# Mutating a minibinder against a NIPSNAP family protein

The target is a NIPSNAP family containing protein.

Target sequence: MKTIQLRTYTIVDGEFDAFLEWWKEWMPRVRAAAGFGIEFAYAVRESNQFVWAVSIEGDEAAFLELESTYMASEGRAEAFAGVPQRVAVSKVGFVEALA

Starting minibinder: GPEELLRYLEEEGREAFRGLMRLAERNPRLREKLERFFEALARFEENPERRGEAYRALREVVREARKLPPEERKAFFRELSRLRPVSPMRDYPD

Predicted starting complex, target first:
Amino acid sequence: MKTIQLRTYTIVDGEFDAFLEWWKEWMPRVRAAAGFGIEFAYAVRESNQFVWAVSIEGDEAAFLELESTYMASEGRAEAFAGVPQRVAVSKVGFVEALA
Amino acid sequence: GPEELLRYLEEEGREAFRGLMRLAERNPRLREKLERFFEALARFEENPERRGEAYRALREVVREARKLPPEERKAFFRELSRLRPVSPMRDYPD
């Protein structure tokens, strides 16, 4: 069983490239180290949006526990050290894969 | 104290606060860590520079909660996730 969480962000005007550089530098590595897979990650430049999904092999309860563990991890703390807020709006939720 | 956080929470967050306290009621170690986390979150609401303190306190809560029996453990992390959407610890952009 795979649990998938979709993450949709609108990025602050003028911060898009900096956000992408930061995400590429840190998120694949720190998410993988925490036990998450990344299903996809798309930059939607026309609307300043970034859409990506993370997953685990397990149910929602396992996902939520791993997410709290990740939020508290040293790797995440390092990734966010000195990083300004670049996301203006976010929407996060569990989704079902149809394809 | 930990109740200071309630001023910054909406109804769903206040429900999560109460649920977490209930789940920790008979576990002094977890309750202590949880109370310190709630205090740290309240301070973070007042001063964004205190983000590190909140995350360090969260780490202690997670460490203790992972020791709970399976059904209590699942319930605890479910309630904890309900707290985050209404707190400054929402995970932008990760």

All structures and changes in binding described here are predicted, not measured.

## Trial 1: R66Q, D91N, D94A

Problem: Binder R66 in helix 4 forms a salt bridge with target E65. In the binder's tail, D91 has no steady partner, while D94 lies against target M27, Y70 and F80 and pairs with R76. What does removing these charges do?

Solution: The modelled interaction gets stronger, and this becomes the working design. Q66 hydrogen-bonds to target E65 and T69, N91 meets target Q85, and A94 touches target W22. Alanine may suit that largely nonpolar pocket better than aspartate, though no mutation is tested alone.

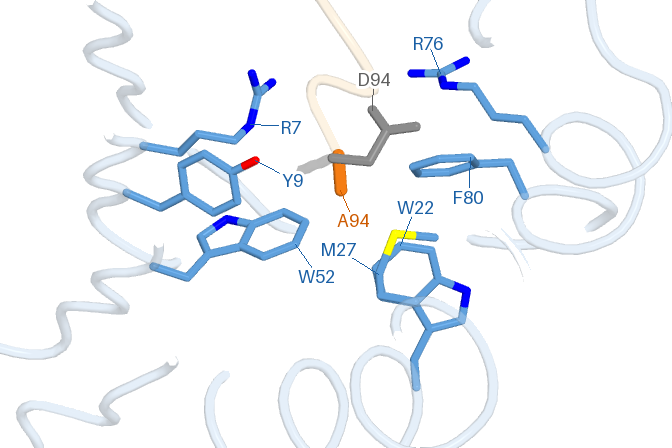
D94A near target W22, M27 and F80, with the old side chain gray, the new one orange and target residues blue. Here and below, any dashes link polar atoms that lie close in one sampled model; the description keeps to bonds found in a majority of the models.

## Trial 2: V62F, F77R, N91K

Problem: Binder V62 in helix 4 touches target S68 and T69, F77 in helix 5 covers target E65 and S68, and N91 meets target Q85. How do a new ring and two positive charges fare?

Solution: The modelled interaction gets much weaker. The binder shifts, bringing F62 against target A61, L64 and E65 and pairing R77 with target D59. The original arrangement may not accommodate the added bulk and charge.

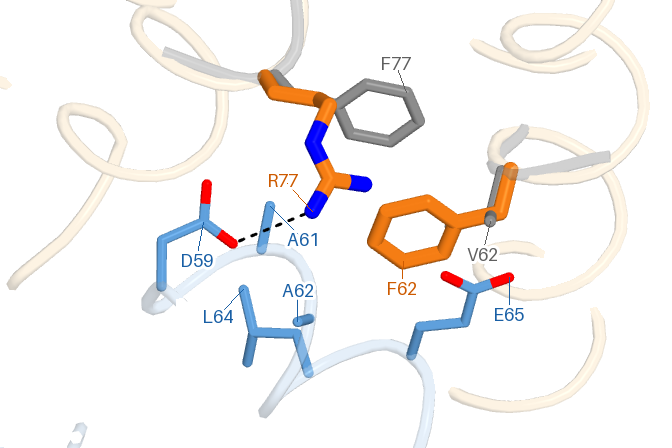
F77R and V62F near target D59, L64 and E65, with the old binder overlaid on the new pose.

## Trial 3: V62L

Problem: Binder V62 sits against target S68 and T69. What if it grows by just one carbon?

Solution: The result is a weaker modelled interaction. L62 keeps target S68 but loses T69, and binder L58 parts from target M71. Compact valine seems to fit better where these helices meet.

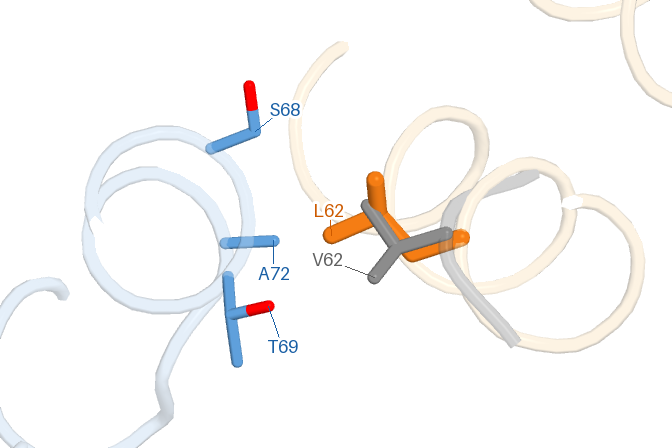
V62L beside target S68, T69 and A72.

## Trial 4: Y55I, R59T, L80F

Problem: In binder helix 4, Y55 hydrogen-bonds to target R76, and R59 to the backbone of target A72. L80 in helix 5 grazes target S68. What happens when the first two shrink and the third grows?

Solution: The modelled interaction weakens sharply. Binder F80 settles against target S68, but I55 and T59 only brush target A72. Both hydrogen bonds disappear, as does one from binder R51 to target F80, probably outweighing the new packing.

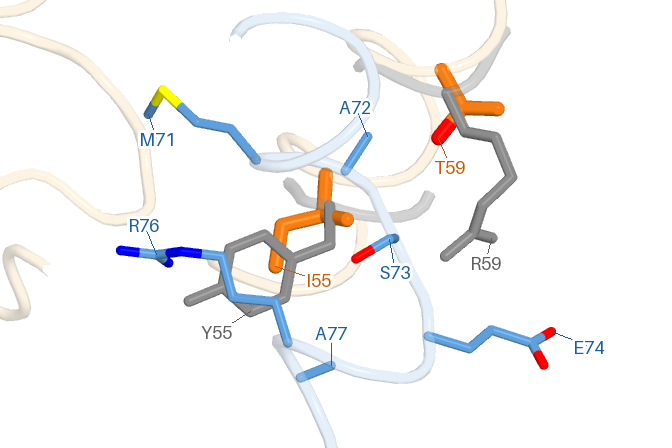
Y55I and R59T near target A72, E74 and R76.

## Trial 5: M21R

Problem: Binder M21 in helix 2 has no lasting contact with the target. Does arginine here matter?

Solution: The modelled interaction strengthens, and M21R joins the working design. R21 has no steady partner either, so any effect is presumably indirect. Elsewhere, binder R59 gains a salt bridge to target E74 and N91 a hydrogen bond to target Q85, while Y55 loses its bond to target R76.

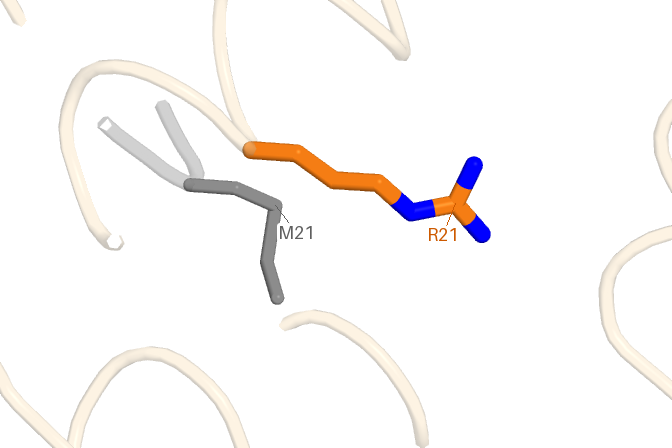
M21R, with no target residue close enough to draw.

## Trial 6: Y55V

Problem: Binder Y55 now only skims target M71, A72 and R76. Can valine take its place?

Solution: The modelled interaction becomes far weaker. V55 rests on target A72, but binder R51 loses its hydrogen bonds to the backbone of target F80 and V83, and binder R59 loses its salt bridge. The tyrosine ring may help position these neighbours.

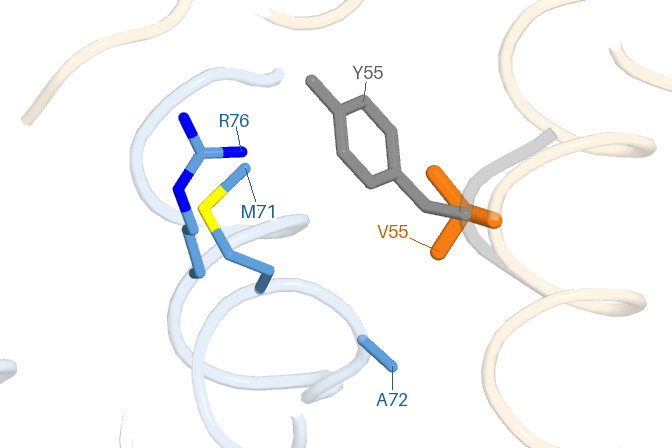
Y55V beside target M71, A72 and R76.

## Trial 7: Y55M, Y92W, P93S

Problem: Binder Y55 makes only glancing contacts. In the tail, Y92 lies against target F80 and Q85, and P93 against target Y9, V87 and S90. What follows from replacing all three?

Solution: A much weaker modelled interaction follows. W92 keeps a backbone bond to target R76 but loses its packing, S93 hydrogen-bonds to target S90, and binder R51 again loses its hydrogen bonds. Changes in both helix and tail could contribute.

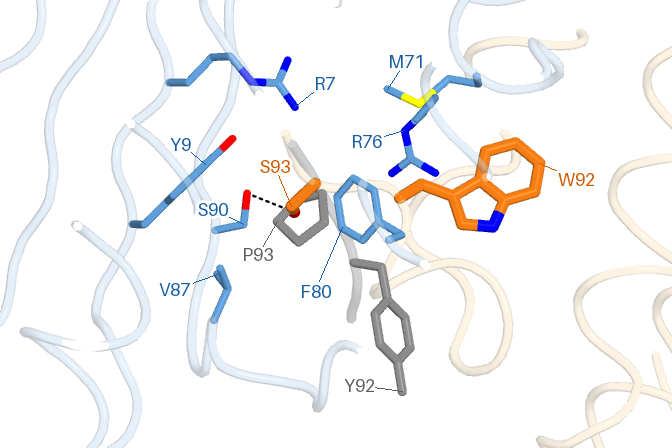
P93S and Y92W near target Y9, R76, F80 and S90.

## Trial 8: R78K

Problem: Binder R78 in helix 5 leans on target L64. Does lysine behave differently?

Solution: The modelled interaction is essentially unchanged, and the working design keeps R78. K78 also touches target L64, suggesting that either side chain's hydrocarbon stem will serve.

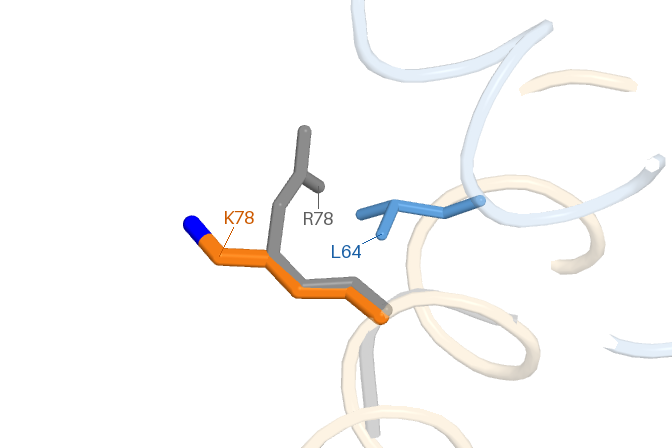
R78K beside target L64.

## Trial 9: F77L, S81A, Y92K

Problem: Binder F77 covers target E65 and S68, nearby S81 grazes target L64, and Y92 meets target F80 and Q85. What happens without the two rings and the serine hydroxyl?

Solution: The modelled interaction gets far weaker, and the binder cannot be placed reliably. Lost aromatic packing is a plausible cause, but there are no trustworthy new contacts to check.

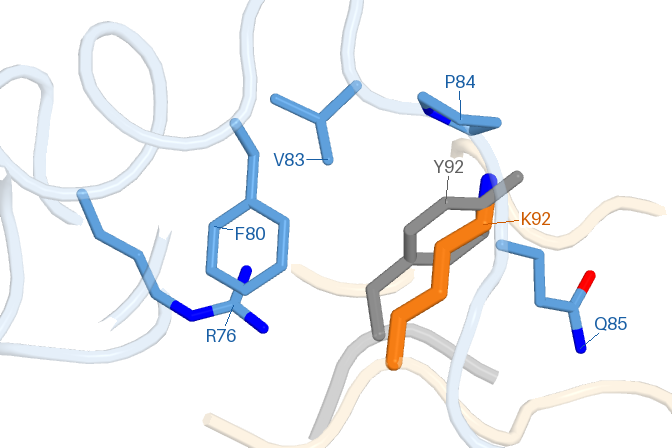
Y92K with target R76, F80 and Q85.

## Trial 10: R51T, R59F, K74R

Problem: In binder helix 4, R51 bonds to the backbone of target F80 and V83, and R59 to target A72 and E74. K74 in helix 5 touches target A61. How does redistributing the arginines play out?

Solution: It greatly weakens the modelled interaction. T51 loses steady contact, and F59 retains only packing against target A72. R74 gains a salt bridge to target D59, apparently too little to replace the lost polar bonds.

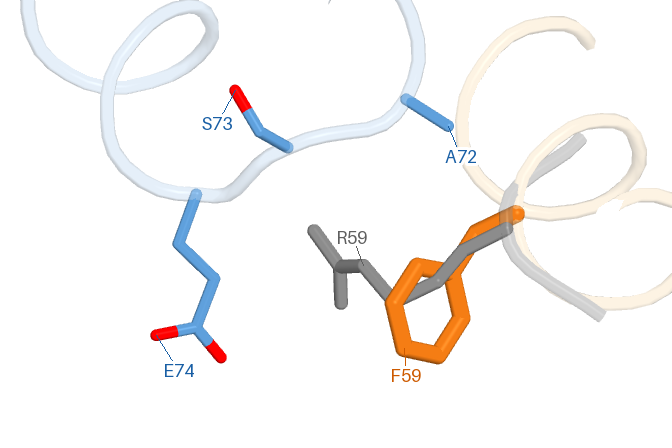
R59F beside target A72, S73 and E74.

## Trial 11: R51D, F77M, L80S

Problem: Binder R51 bonds to the target backbone, F77 covers target E65 and S68, and L80 brushes target S68. What do a charge reversal and two smaller side chains bring?

Solution: The modelled interaction is much weaker, with no dependable placement of the binder. Aspartate cannot donate hydrogen bonds to backbone carbonyls as arginine can, which may be part of the reason.

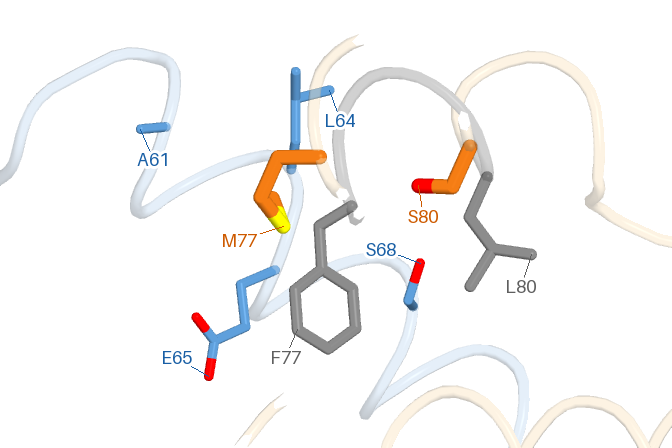
F77M and L80S near target E65 and S68, with the variant overlaid on the earlier pose.

## Trial 12: E11P, A42G, S87T

Problem: Binder E11 in helix 2, A42 in helix 3 and S87 in the tail all lack steady target contacts. Does changing them register?

Solution: The modelled interaction gets weaker. The new residues find no steady partners, and binder R59 loses its salt bridge to target E74. Proline and glycine tend to destabilize helices, so the scaffold may be disturbed.

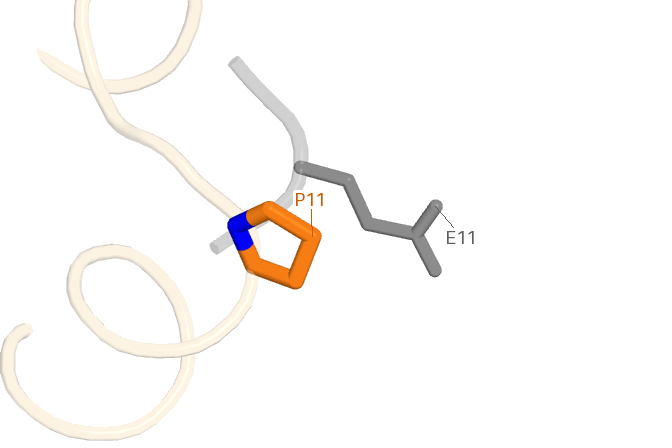
E11P, with no target residue near enough to show.

## Trial 13: P93L

Problem: Binder P93 nestles against target Y9, V87 and S90, and its backbone bonds to target R7. How does leucine compare?

Solution: Leucine weakens the modelled interaction. L93 leaves those partners for target M71, and binder A94 loses target M27. Proline's rigid ring probably helps shape the tail to this surface.

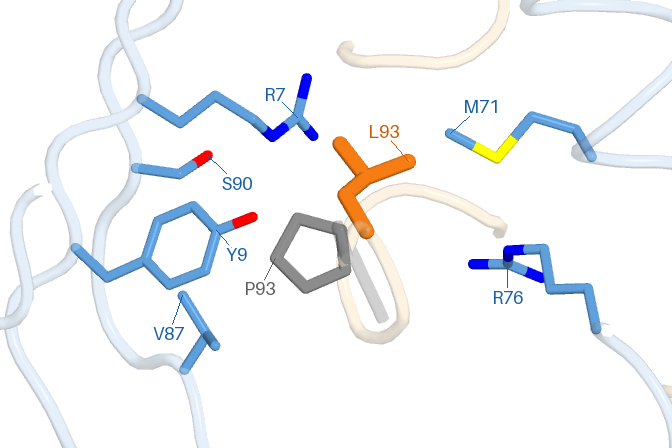
P93L among target R7, Y9, M71 and V87.

## Trial 14: K74A, R78I, A94V

Problem: Binder K74 touches target A61, R78 touches target L64, and A94 sits among target Y9, W22, M27 and F80. What if all three become more hydrophobic?

Solution: The modelled interaction stays about level, and the mutations are not kept. V94 additionally reaches target F19 and W52, I78 retains target L64, and A74 only grazes target A61. Gains and losses may cancel, or each may be small.

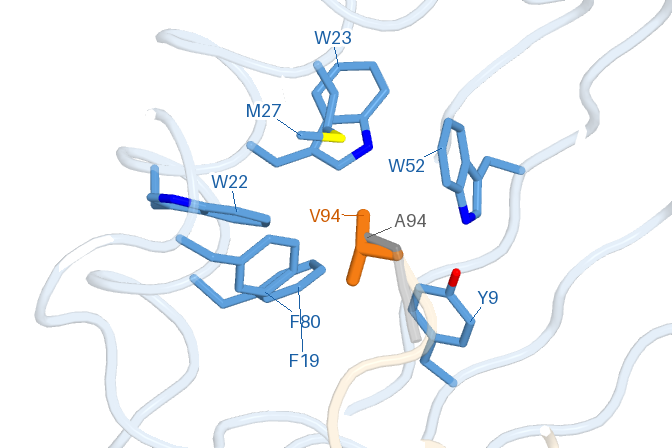
A94V among target Y9, F19, W22, M27 and W52.

## Trial 15: L80H

Problem: Binder L80 scarcely reaches target S68. What does a polar ring do here?

Solution: The modelled interaction holds roughly steady, so the working design retains L80. H80 lies against target S68 and hydrogen-bonds to it, perhaps merely replacing bonds to water.

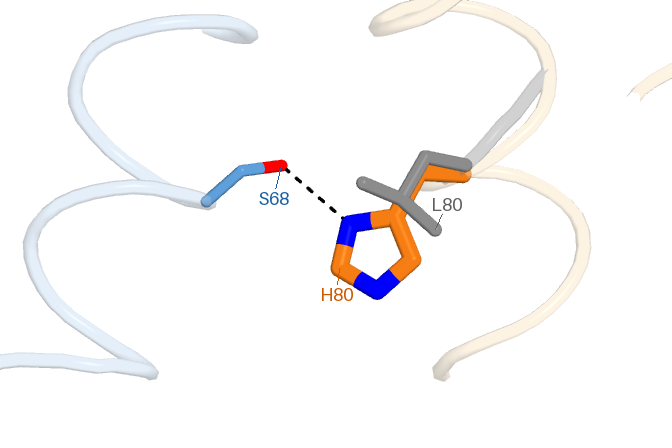
L80H beside target S68.

## Trial 16: R73E, R78K, S81T

Problem: In binder helix 5, R73 forms a salt bridge with target E65, while R78 and, faintly, S81 touch target L64. What comes of one charge reversal and two conservative swaps?

Solution: The modelled interaction weakens greatly, leaving the binder's position uncertain. Repulsion between binder E73 and target E65 is a likely cause. R78K alone changes little, but S81T cannot be ruled out.

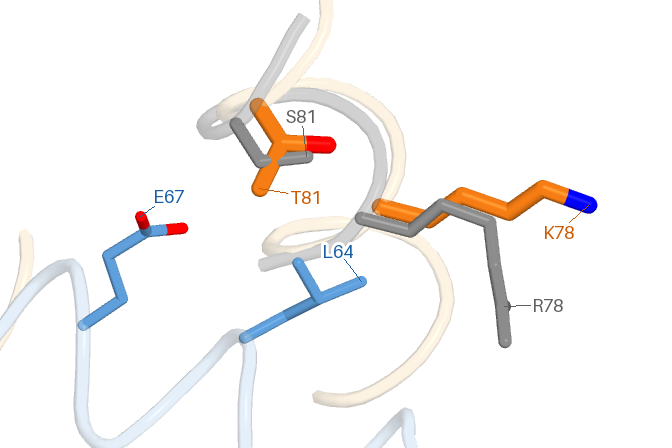
S81T and R78K near target L64 and E67, with the variant overlaid on the earlier pose.

## Trial 17: Y92I

Problem: Binder Y92 rests on target F80 and Q85, with a backbone bond to target R76. Can isoleucine do the same job?

Solution: The modelled interaction comes out weaker. I92 keeps target R76 and F80 but loses Q85, and binder N91 loses its hydrogen bond there too. Tyrosine's shape seems better suited to spanning this patch.

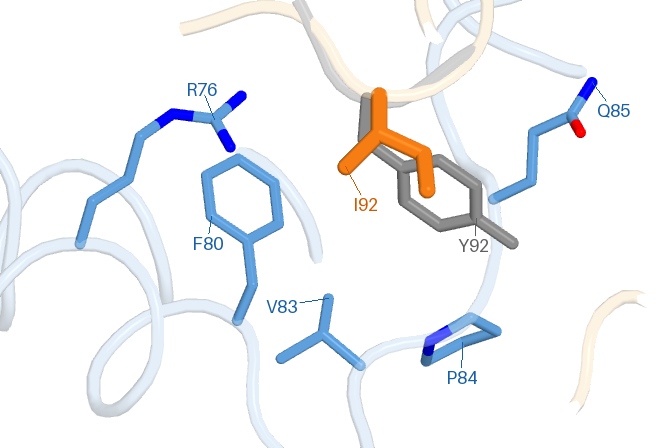
Y92I near target R76, F80 and Q85.

## The resulting design

The best design is the one from trial 5, carrying M21R, R66Q, D91N and D94A. Its modelled interaction is much stronger than that of the starting minibinder.

Final sequence: GPEELLRYLEEEGREAFRGLRRLAERNPRLREKLERFFEALARFEENPERRGEAYRALREVVREAQKLPPEERKAFFRELSRLRPVSPMRNYPA

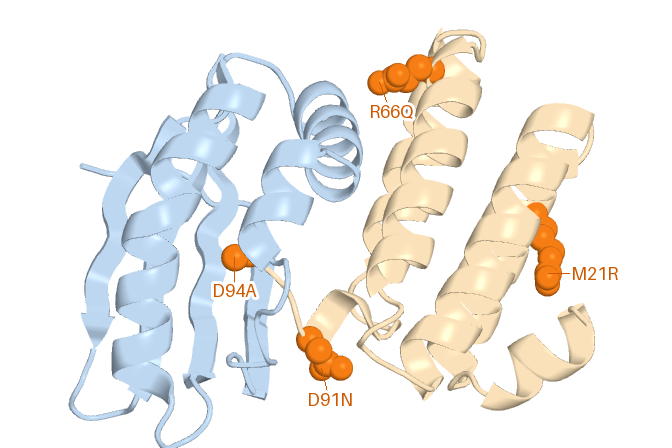
The final complex, with the target pale blue, the binder pale orange and the mutated side chains as orange spheres.

## What this target wants from a binder

The predictions favor two helices laid along the target's A61 to E74 stretch. Binder L58, compact V62 and aromatic F77 supply packing. Around them, R59, R73 and R84 pair with target E74, E65 and E67, while Q66 hydrogen-bonds to target E65 and T69. Binder R51 reaches the backbone of target F80 and V83, and tyrosine is favored at binder position 55 despite its light contacts.

In the binder's tail, they favor neutral, polar N91, aromatic Y92, rigid P93 and a small nonpolar residue at 94 for the pocket around target W22. Arginine is favored at binder position 21 for reasons the contacts leave unclear, and positions 78 and 80 allow some variation.

The predictions argue against extra bulk at binder position 62 and against replacing Y55, Y92 or P93. Judging from combined mutations only, they also discourage losing binder R59 or F77, placing acids at 51 or 73, and putting proline or glycine into the supporting helices.